Substitutions in a minibinder against a BolA family regulator

The target is a BolA family transcriptional regulator from Pseudomonadota.

Target sequence: MIAAEIEARLRAELAPLALAIRDDSAQHAGHAGAREGGHFHVAVVSDRFTGLQRLARHRLVYHCLSDLMQRGIHALTIDARTPGESASGQA

Starting binder sequence: GKKIKLIPSDDPDMFIVEFEGKKDKVPFDEEKSEKRNEIYKKYFKIILKNFPKKLSEKEKKEIESVLKLESSEGPALIMSLFFKIVSVLEQ

Predicted structure:
Amino acid sequence: MIAAEIEARLRAELAPLALAIRDDSAQHAGHAGAREGGHFHVAVVSDRFTGLQRLARHRLVYHCLSDLMQRGIHALTIDARTPGESASGQA
Amino acid sequence: GKKIKLIPSDDPDMFIVEFEGKKDKVPFDEEKSEKRNEIYKKYFKIILKNFPKKLSEKEKKEIESVLKLESSEGPALIMSLFFKIVSVLEQ
């Protein structure tokens, strides 16, 4: 399944401390091109994002998934954080 | 030569798209999707005009489909296609 392939790629490339993948395809049914692939949301926490601004994190995730963007991912939304950002606001 | 450049902005929730001295700030957040979609559509038209030989027929059709959407439609799809196409142009 595409979600399992997304998970495997992100685990291999980013060594995440936390990873959640949500299949949003049913929420986007009826949009142009929805039948050609799935809609996914990825929430990933990784030290590999340290020192990267949001644009670079976005592009890194797209790079990790580049072949899947061609054959299974139609739309992708990304929440990419460092462990420090995931823990921010805690005492 | 001719390049679409993606540049970090001083606002971490935005990035900059540049082509031949023209710059646009693009928000990452879907709450501003109507304005964001209009900027993406502007650059899709630039891409079709300036880089047609770097695009497959499938990619051209995907872009043309997105150009027909209303400004509020498909924000995740449009953003995902933009990053996918820019990656193709960078190869």
């Amino acid at each position: 399944m595409i979600a399992a392939e997304i998970e495997a790629r992100l685990r291999a490339e980013l060594a995440p401390l936390a990873l959640a993948i949500r299949d949003d395809s049913a929420q986007h049914a009826g949009h142009a091109g929805a039948r050609e692939g799935g809609h996914f949301h990825v929430a990933v926490v990784s030290d590999r994002f340290t020192g990267l601004q949001r644009l670079a994190r976005h592009r890194l995730v797209y790079h990790c998934l580049s072949d899947l963007m061609q054959r299974g991912i139609h739309a992708l939304t990304i929440d990419a954080r460092t462990p420090g950002e995931s823990a921010s606001g805690q005492a | 030569g001719k390049k679409i450049k993606l540049i970090p902005s001083d606002d971490p929730d935005m990035f900059i798209v540049e082509f031949e001295g023209k710059k646009d700030k693009v928000p990452f957040d879907e709450e501003k999707s109507e304005k964001r979609n209009e900027i993406y559509k502007k650059y899709f038209k630039i891409i079709l005009k300036n880089f047609p030989k770097k695009l497959s027929e499938k990619e051209k059709k995907e872009i043309e489909s997105v150009l027909k959407l209303e400004s509020s439609e498909g924000p995740a799809l449009i953003m995902s296609l933009f990053f996918k196409i820019v990656s193709v142009l960078e190869q």

All structures and binding outcomes here come from computation, not experiment.

The first mutant has aspartate in place of the binder's Pro8 and tyrosine in place of Phe28, and the pair is predicted to enhance affinity. Both sit in loops. Pro8 rests on target Leu55, whereas Asp8 hydrogen-bonds to its backbone and touches Gln53. Tyr28 keeps the old ring's contacts with target Arg54, Leu55 and His58 and also bonds to the Leu55 backbone. These bonds may explain the gain, though the whole binder also shifts. Both substitutions carry forward.

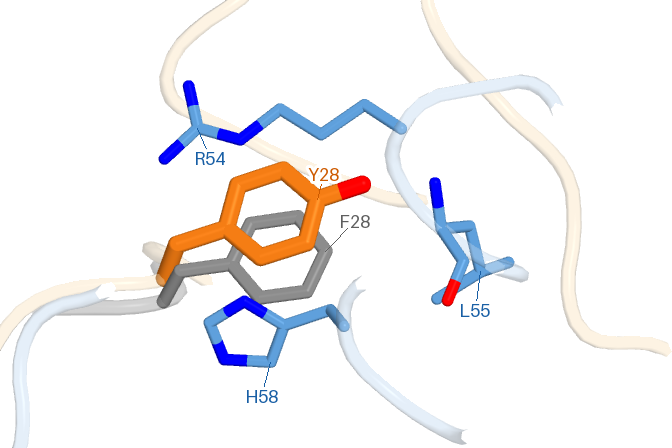
Tyrosine (orange) in place of Phe28 (gray) near target Arg54, Leu55 and His58 (blue), with the old binder overlaid on the new pose. Here and below, any dashes link polar atoms that lie close in one sampled model; the text follows the consensus of the predictions, so the two can differ.

In silico, leucine in place of Ile7 with isoleucine in place of Phe83 should lower affinity. Position 7 only grazes the target either way. Phe83, on the third helix, lies against target Leu55, Arg59 and Tyr62, and the smaller isoleucine misses Leu55, a plausible cost. Neither is kept.

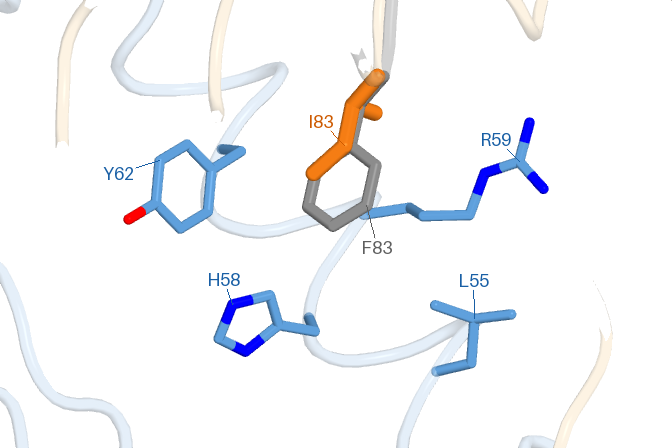
Isoleucine in place of Phe83, with target Leu55, His58, Arg59 and Tyr62.

Serine in place of Tyr28 with tryptophan in place of Glu34 gives, by the model's reckoning, about as good a binder as the best design so far. Serine gives up the ring's packing and hydrogen bond, while position 34 stays off the interface. New contacts, including a bond from binder Asp29 to target His58, may compensate. The pair is not adopted.

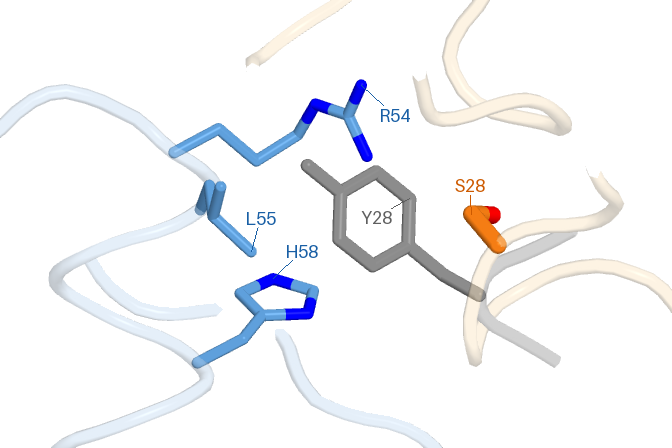
Serine in place of Tyr28, with target Arg54, Leu55 and His58.

Next come asparagine in place of Asp13, leucine in place of Tyr28, valine in place of Lys35 and phenylalanine in place of Met79. This mutant is predicted to bind more weakly and is dropped. Asn13 loses the salt bridge to target Arg54, and Leu28 loses hold of target Leu55; either could matter. Phe79 still meets target Tyr62, and position 35 makes no lasting contact.

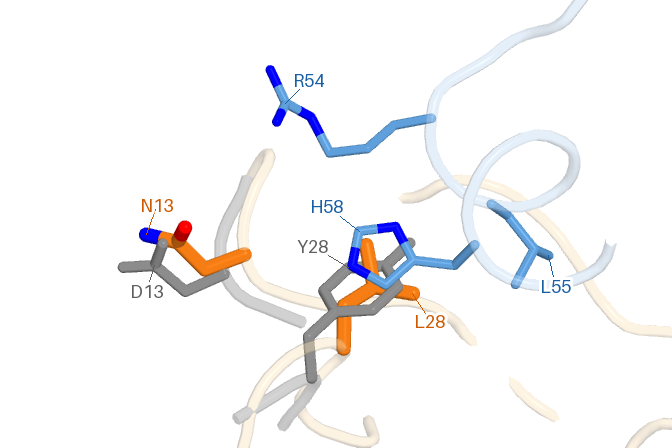
Leucine in place of Tyr28 and asparagine in place of Asp13, with target Arg54, Leu55 and His58.

With serine in place of Met14, asparagine in place of Lys32, leucine in place of Ser33 and proline in place of Ser72, estimated affinity exceeds that of the best design so far. None of the new residues steadily touches the target, so direct contacts do not explain this. Elsewhere, binder Asp8 and Pro75 gain packing on target Leu55 and Ala75, respectively. All four carry forward.

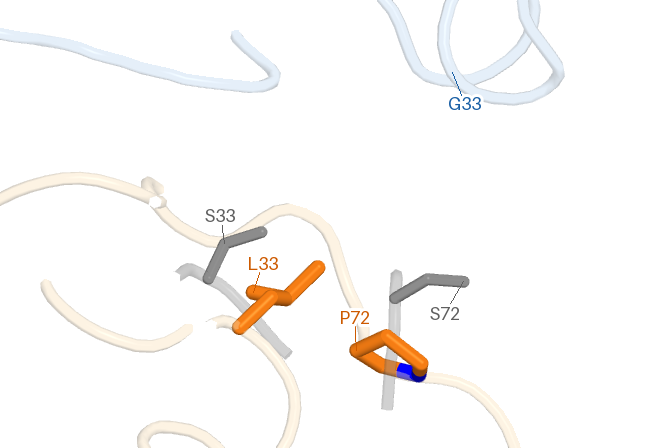
Proline in place of Ser72 and leucine in place of Ser33, with target Gly33.

Tryptophan in place of Ala76 with valine in place of Met79 is predicted to reduce affinity sharply. Ala76, on the third helix, sits close enough to target His74 for their backbones to hydrogen-bond. Tryptophan keeps that bond and reaches target Tyr62, Leu65 and Met69, among others, but may be too bulky for so close an approach. Val79 still touches target Tyr62. Both are discarded.

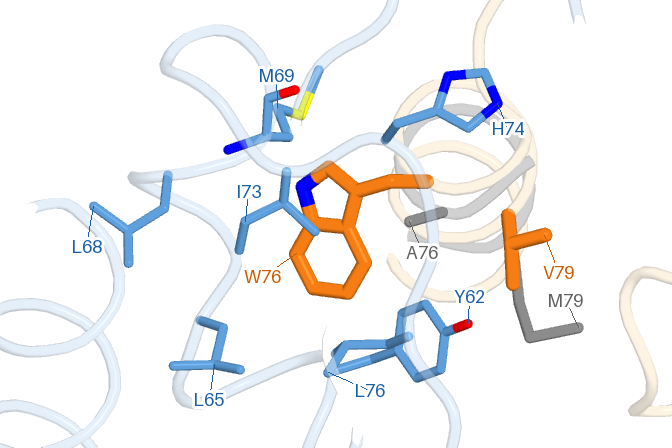
Tryptophan in place of Ala76 and valine in place of Met79, with target Tyr62, Leu65, Met69 and His74.

In silico, leucine in place of Glu30 with tryptophan in place of Phe83 should lower affinity greatly. Leu30 still rests on target Ala75, and Trp83 retains target Leu55, His58, Arg59 and Tyr62. The unchanged partners leave the loss unexplained, although the larger ring may fit poorly. Neither is retained.

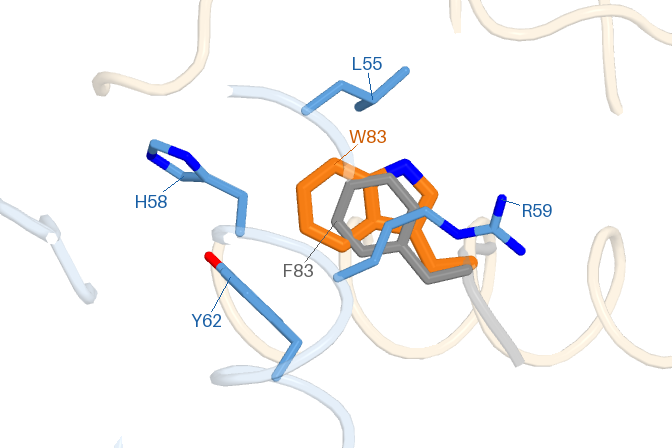
Tryptophan in place of Phe83, with target Leu55, His58, Arg59 and Tyr62.

Aspartate in place of Ala76 with tyrosine in place of Phe83 makes, by the model's reckoning, a far weaker binder. Asp76 trades the backbone bond with target His74 for bonds to Tyr62 and the Leu76 backbone. Tyr83 bonds to target His58 but leaves Leu55. Burying polar groups may cost more than their new bonds repay, and the mutant is set aside.

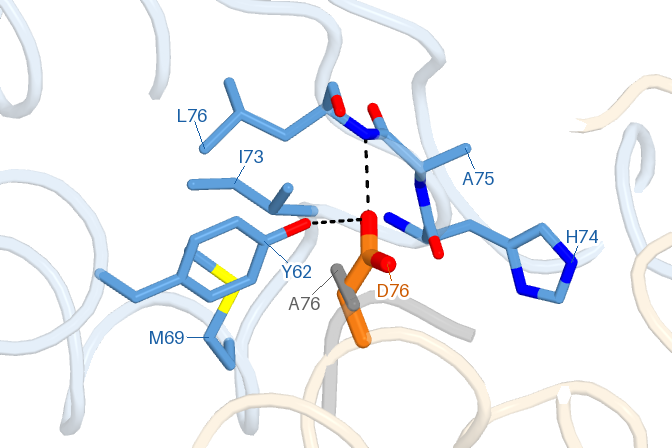
Aspartate in place of Ala76, with target Tyr62, His74, Ala75 and Leu76.

Now take asparagine in place of Asp29 and leucine in place of Tyr40. This mutant is predicted to bind more strongly than the best design so far. Neither old residue has a steady target contact; Asn29 merely brushes target Thr77, and Leu40, on the first helix, stays clear. The benefit may be indirect, since binder Glu30, beside Asn29 in the loop, now hydrogen-bonds to target His28 and lies against His39. Both carry forward.

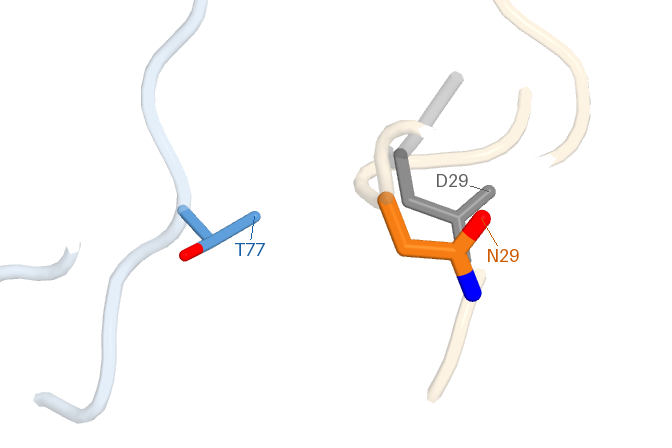
Asparagine in place of Asp29, with target Thr77.

With tyrosine in place of Ile7, isoleucine in place of both Tyr28 and Leu77, and glycine in place of Met79, estimated affinity is lower. Positions 7 and 77 keep their partners, but Ile28 holds only target His58, and Gly79 nearly loses target Tyr62. Thinner packing is a likely cause, and glycine can also destabilize a helix. None is kept.

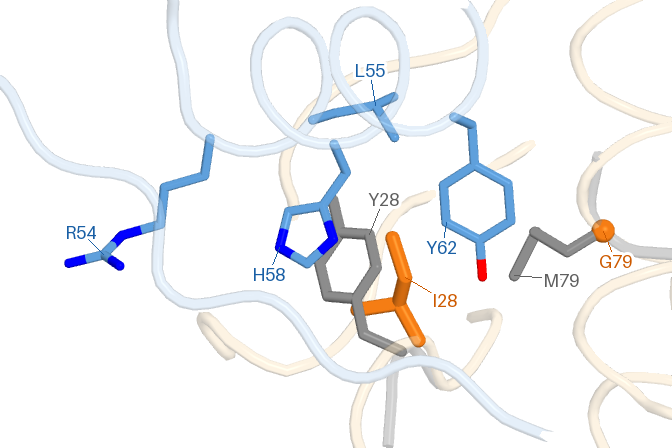
Isoleucine in place of Tyr28 and glycine in place of Met79, with target Arg54, Leu55, His58 and Tyr62.

Isoleucine in place of Pro12 with tryptophan in place of Met79 is a strongly affinity-reducing change in the modelled complex. Loop position 12 swaps packing on target Arg54 for a backbone hydrogen bond. Trp79 still meets target Tyr62, but binder Ser80 no longer does, and binder Asp8 and Tyr28 lose packing on target Leu55. The large ring may unsettle the fit. The pair is dropped.

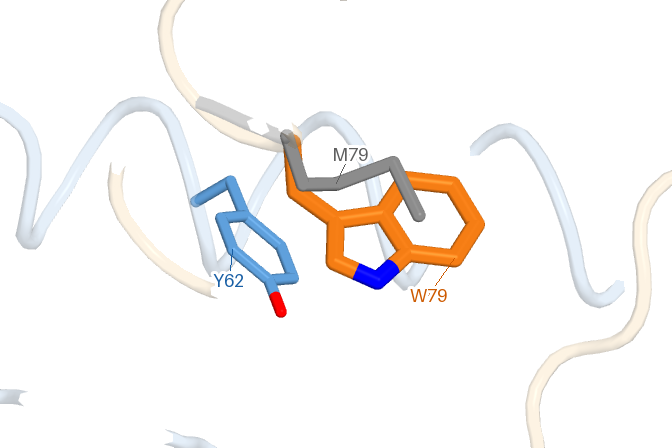
Tryptophan in place of Met79, with target Tyr62.

In silico, asparagine in place of Pro12 with valine in place of Ser80 should leave affinity about the same. Asn12 adds a hydrogen bond to target Arg54, and Val80 reaches target Ser66 as well as Tyr62 and Met69. Packing lost elsewhere, on target Leu55 and Arg59, may offset these gains. The best design so far stands.

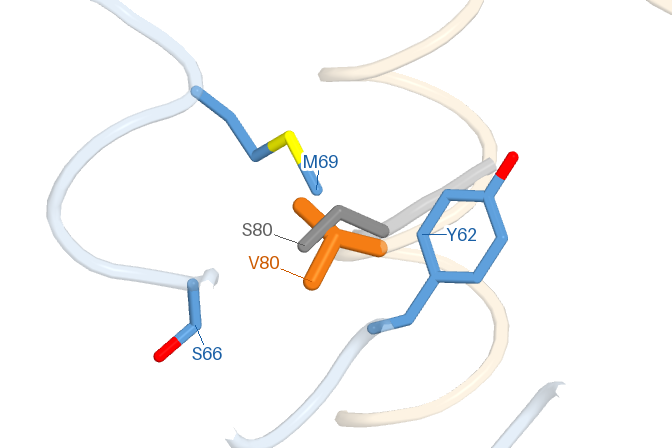
Valine in place of Ser80, with target Tyr62, Ser66 and Met69.

Tryptophan in place of Phe15 with valine in place of Leu77 yields, by the model's reckoning, a much weaker binder. Position 15, on the second strand, stays on target Leu55, while position 77 moves from target Met69 and Gln70 to His74. Binder Glu30 also loses its bonds to target His28 and His39, suggesting a wider disturbance. Neither is adopted.

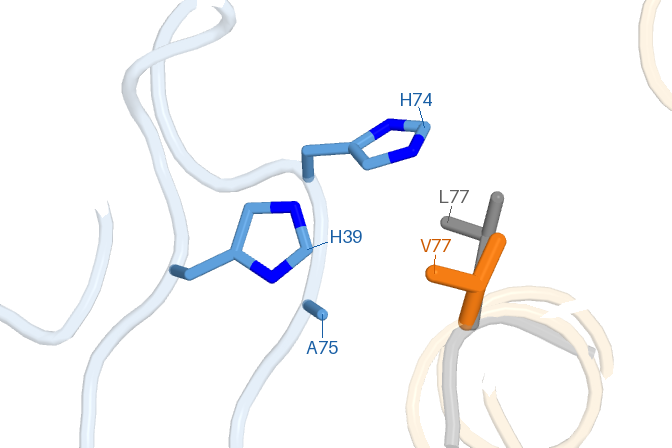
Valine in place of Leu77 near target His39, His74 and Ala75, with the old binder overlaid on the new pose.

Consider phenylalanine in place of Tyr28, glutamine in place of both Pro72 and Met79, and arginine in place of Ser80. This mutant is expected to bind more weakly and is discarded. Phe28 loses target Arg54, and Gln72 only skims the target. Gln79 and Arg80 keep their predecessors' partners but bring strongly polar groups against target Tyr62, which may suit its ring less well.

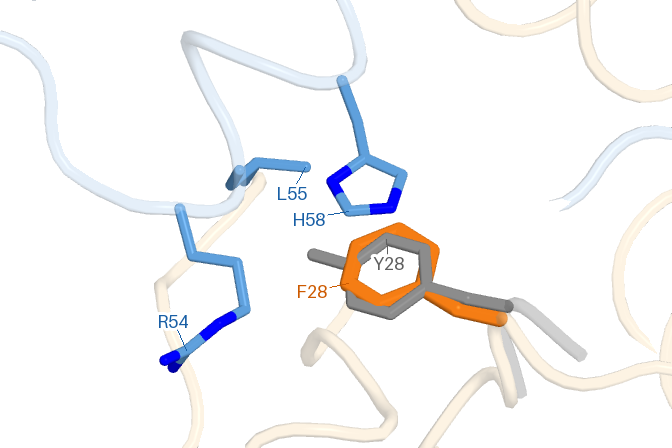
Phenylalanine in place of Tyr28, with target Arg54, Leu55 and His58.

With glycine in place of Pro12, leucine in place of Tyr28, phenylalanine in place of Glu30 and methionine in place of Val86, estimated affinity is close to that of the best design so far. Gly12 and Leu28 shed packing around target Arg54, and position 86 remains marginal. Phe30 gives up glutamate's hydrogen bonds but spreads across target His28, His39 and Ala75 through Thr77, perhaps balancing the losses. Nothing carries forward.

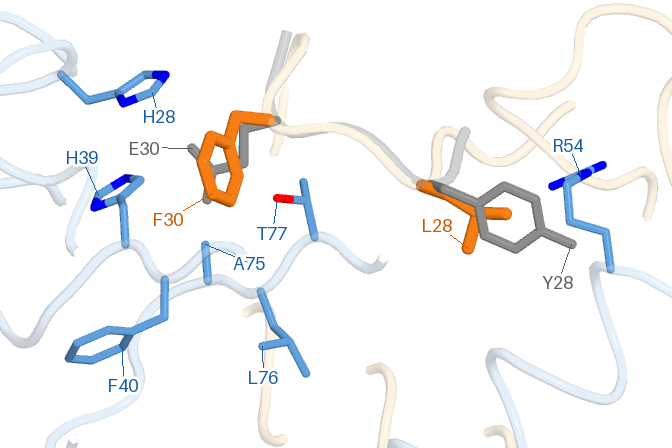
Phenylalanine in place of Glu30 and leucine in place of Tyr28, with target His28, His39, Arg54 and Ala75 through Thr77.

Valine in place of Phe15 with arginine in place of Glu90 is predicted to reduce affinity. Val15 still touches target Leu55, though with a smaller side chain. Arg90, on the third helix, forfeits the salt bridge to target Arg59 and carries a like charge, which probably contributes. Both are dropped.

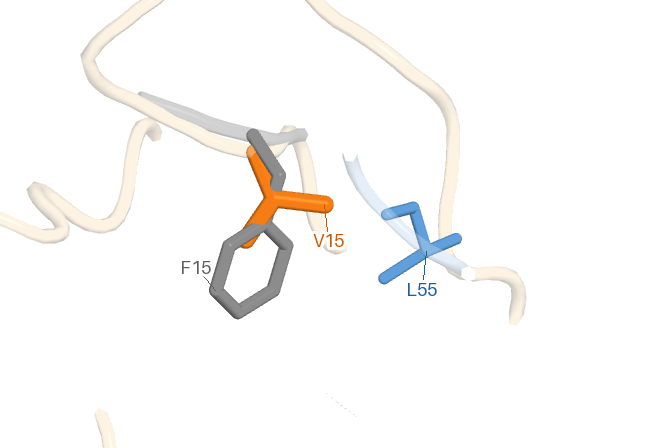
Valine in place of Phe15, with target Leu55.

In silico, tyrosine in place of both Met79 and Ser80 should lower affinity steeply. Both rings meet target Tyr62, as the old residues do, but binder Asp8 loses its bond to the backbone of target Arg54 and its packing on Leu55. Two adjacent bulky groups may disturb how the binder sits. Neither is kept.

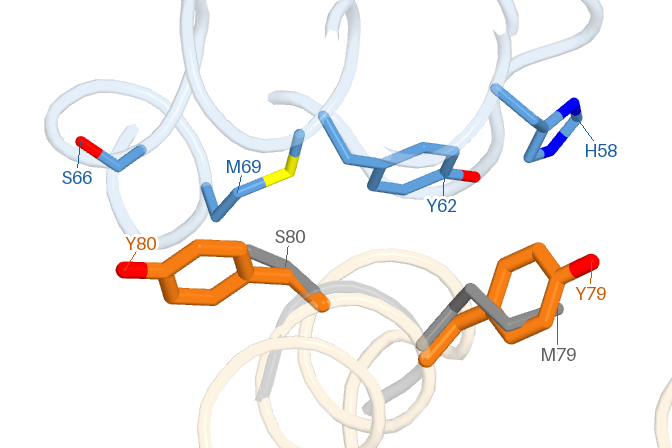
Tyrosine in place of Met79 and Ser80, with target His58, Tyr62, Ser66 and Met69.

Aspartate in place of Phe15 with tyrosine in place of Phe83 gives, by the model's reckoning, a weaker binder. Asp15 gains a salt bridge to target Arg54 but sets a charge against nonpolar Leu55, possibly a poor trade. Tyr83 keeps phenylalanine's partners, while binder Glu30 loses target His28 and Ala75. The pair is set aside.

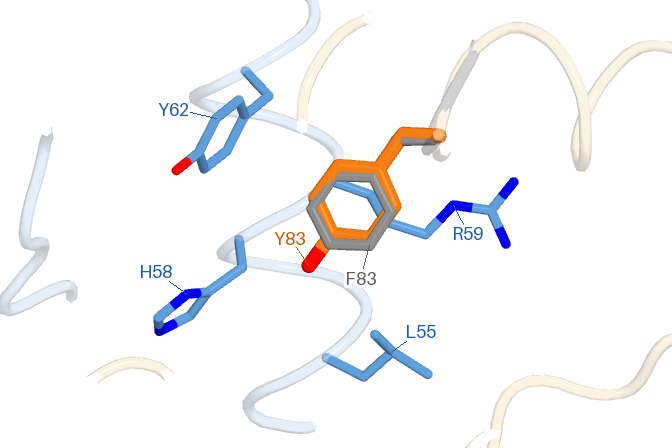
Tyrosine in place of Phe83, with target Leu55, His58, Arg59 and Tyr62.

The best design overall is the ninth mutant, predicted to bind far more strongly than the starting binder. Its new residues are Asp8, Ser14, Tyr28, Asn29, Asn32, Leu33, Leu40 and Pro72.

Final binder sequence: GKKIKLIDSDDPDSFIVEFEGKKDKVPYNEENLEKRNEILKKYFKIILKNFPKKLSEKEKKEIESVLKLESPEGPALIMSLFFKIVSVLEQ

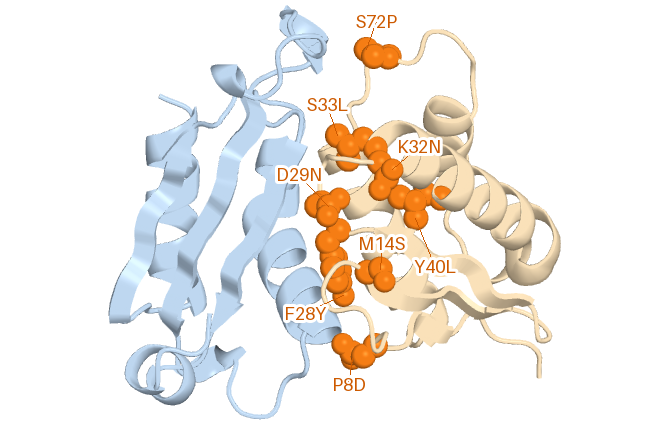
The final complex, with the target pale blue, the binder pale orange and the changed side chains as orange spheres.

Because substitutions always come in groups, the preferences of single positions are inferences. Along the target helix from Arg54 to Tyr62, the predictions favor nonpolar packing from binder Phe15, Met79 and Phe83, together with tyrosine at 28, though that ring is sometimes dispensable. Around this core they favor polar anchors: Asp8 for the backbone of target Arg54 and Leu55, Glu90 for target Arg59, and Glu30 for target His28 and His39, where phenylalanine may also serve. On the binder's third helix, they favor alanine at 76 beside target His74, leucine at 77 against target Met69, and a small residue such as serine or valine at 80. They disfavor large rings at 76, 79 and 80, charge at 15 or 76, and the smaller, larger and more polar replacements tried for Phe83, even when the change adds contacts.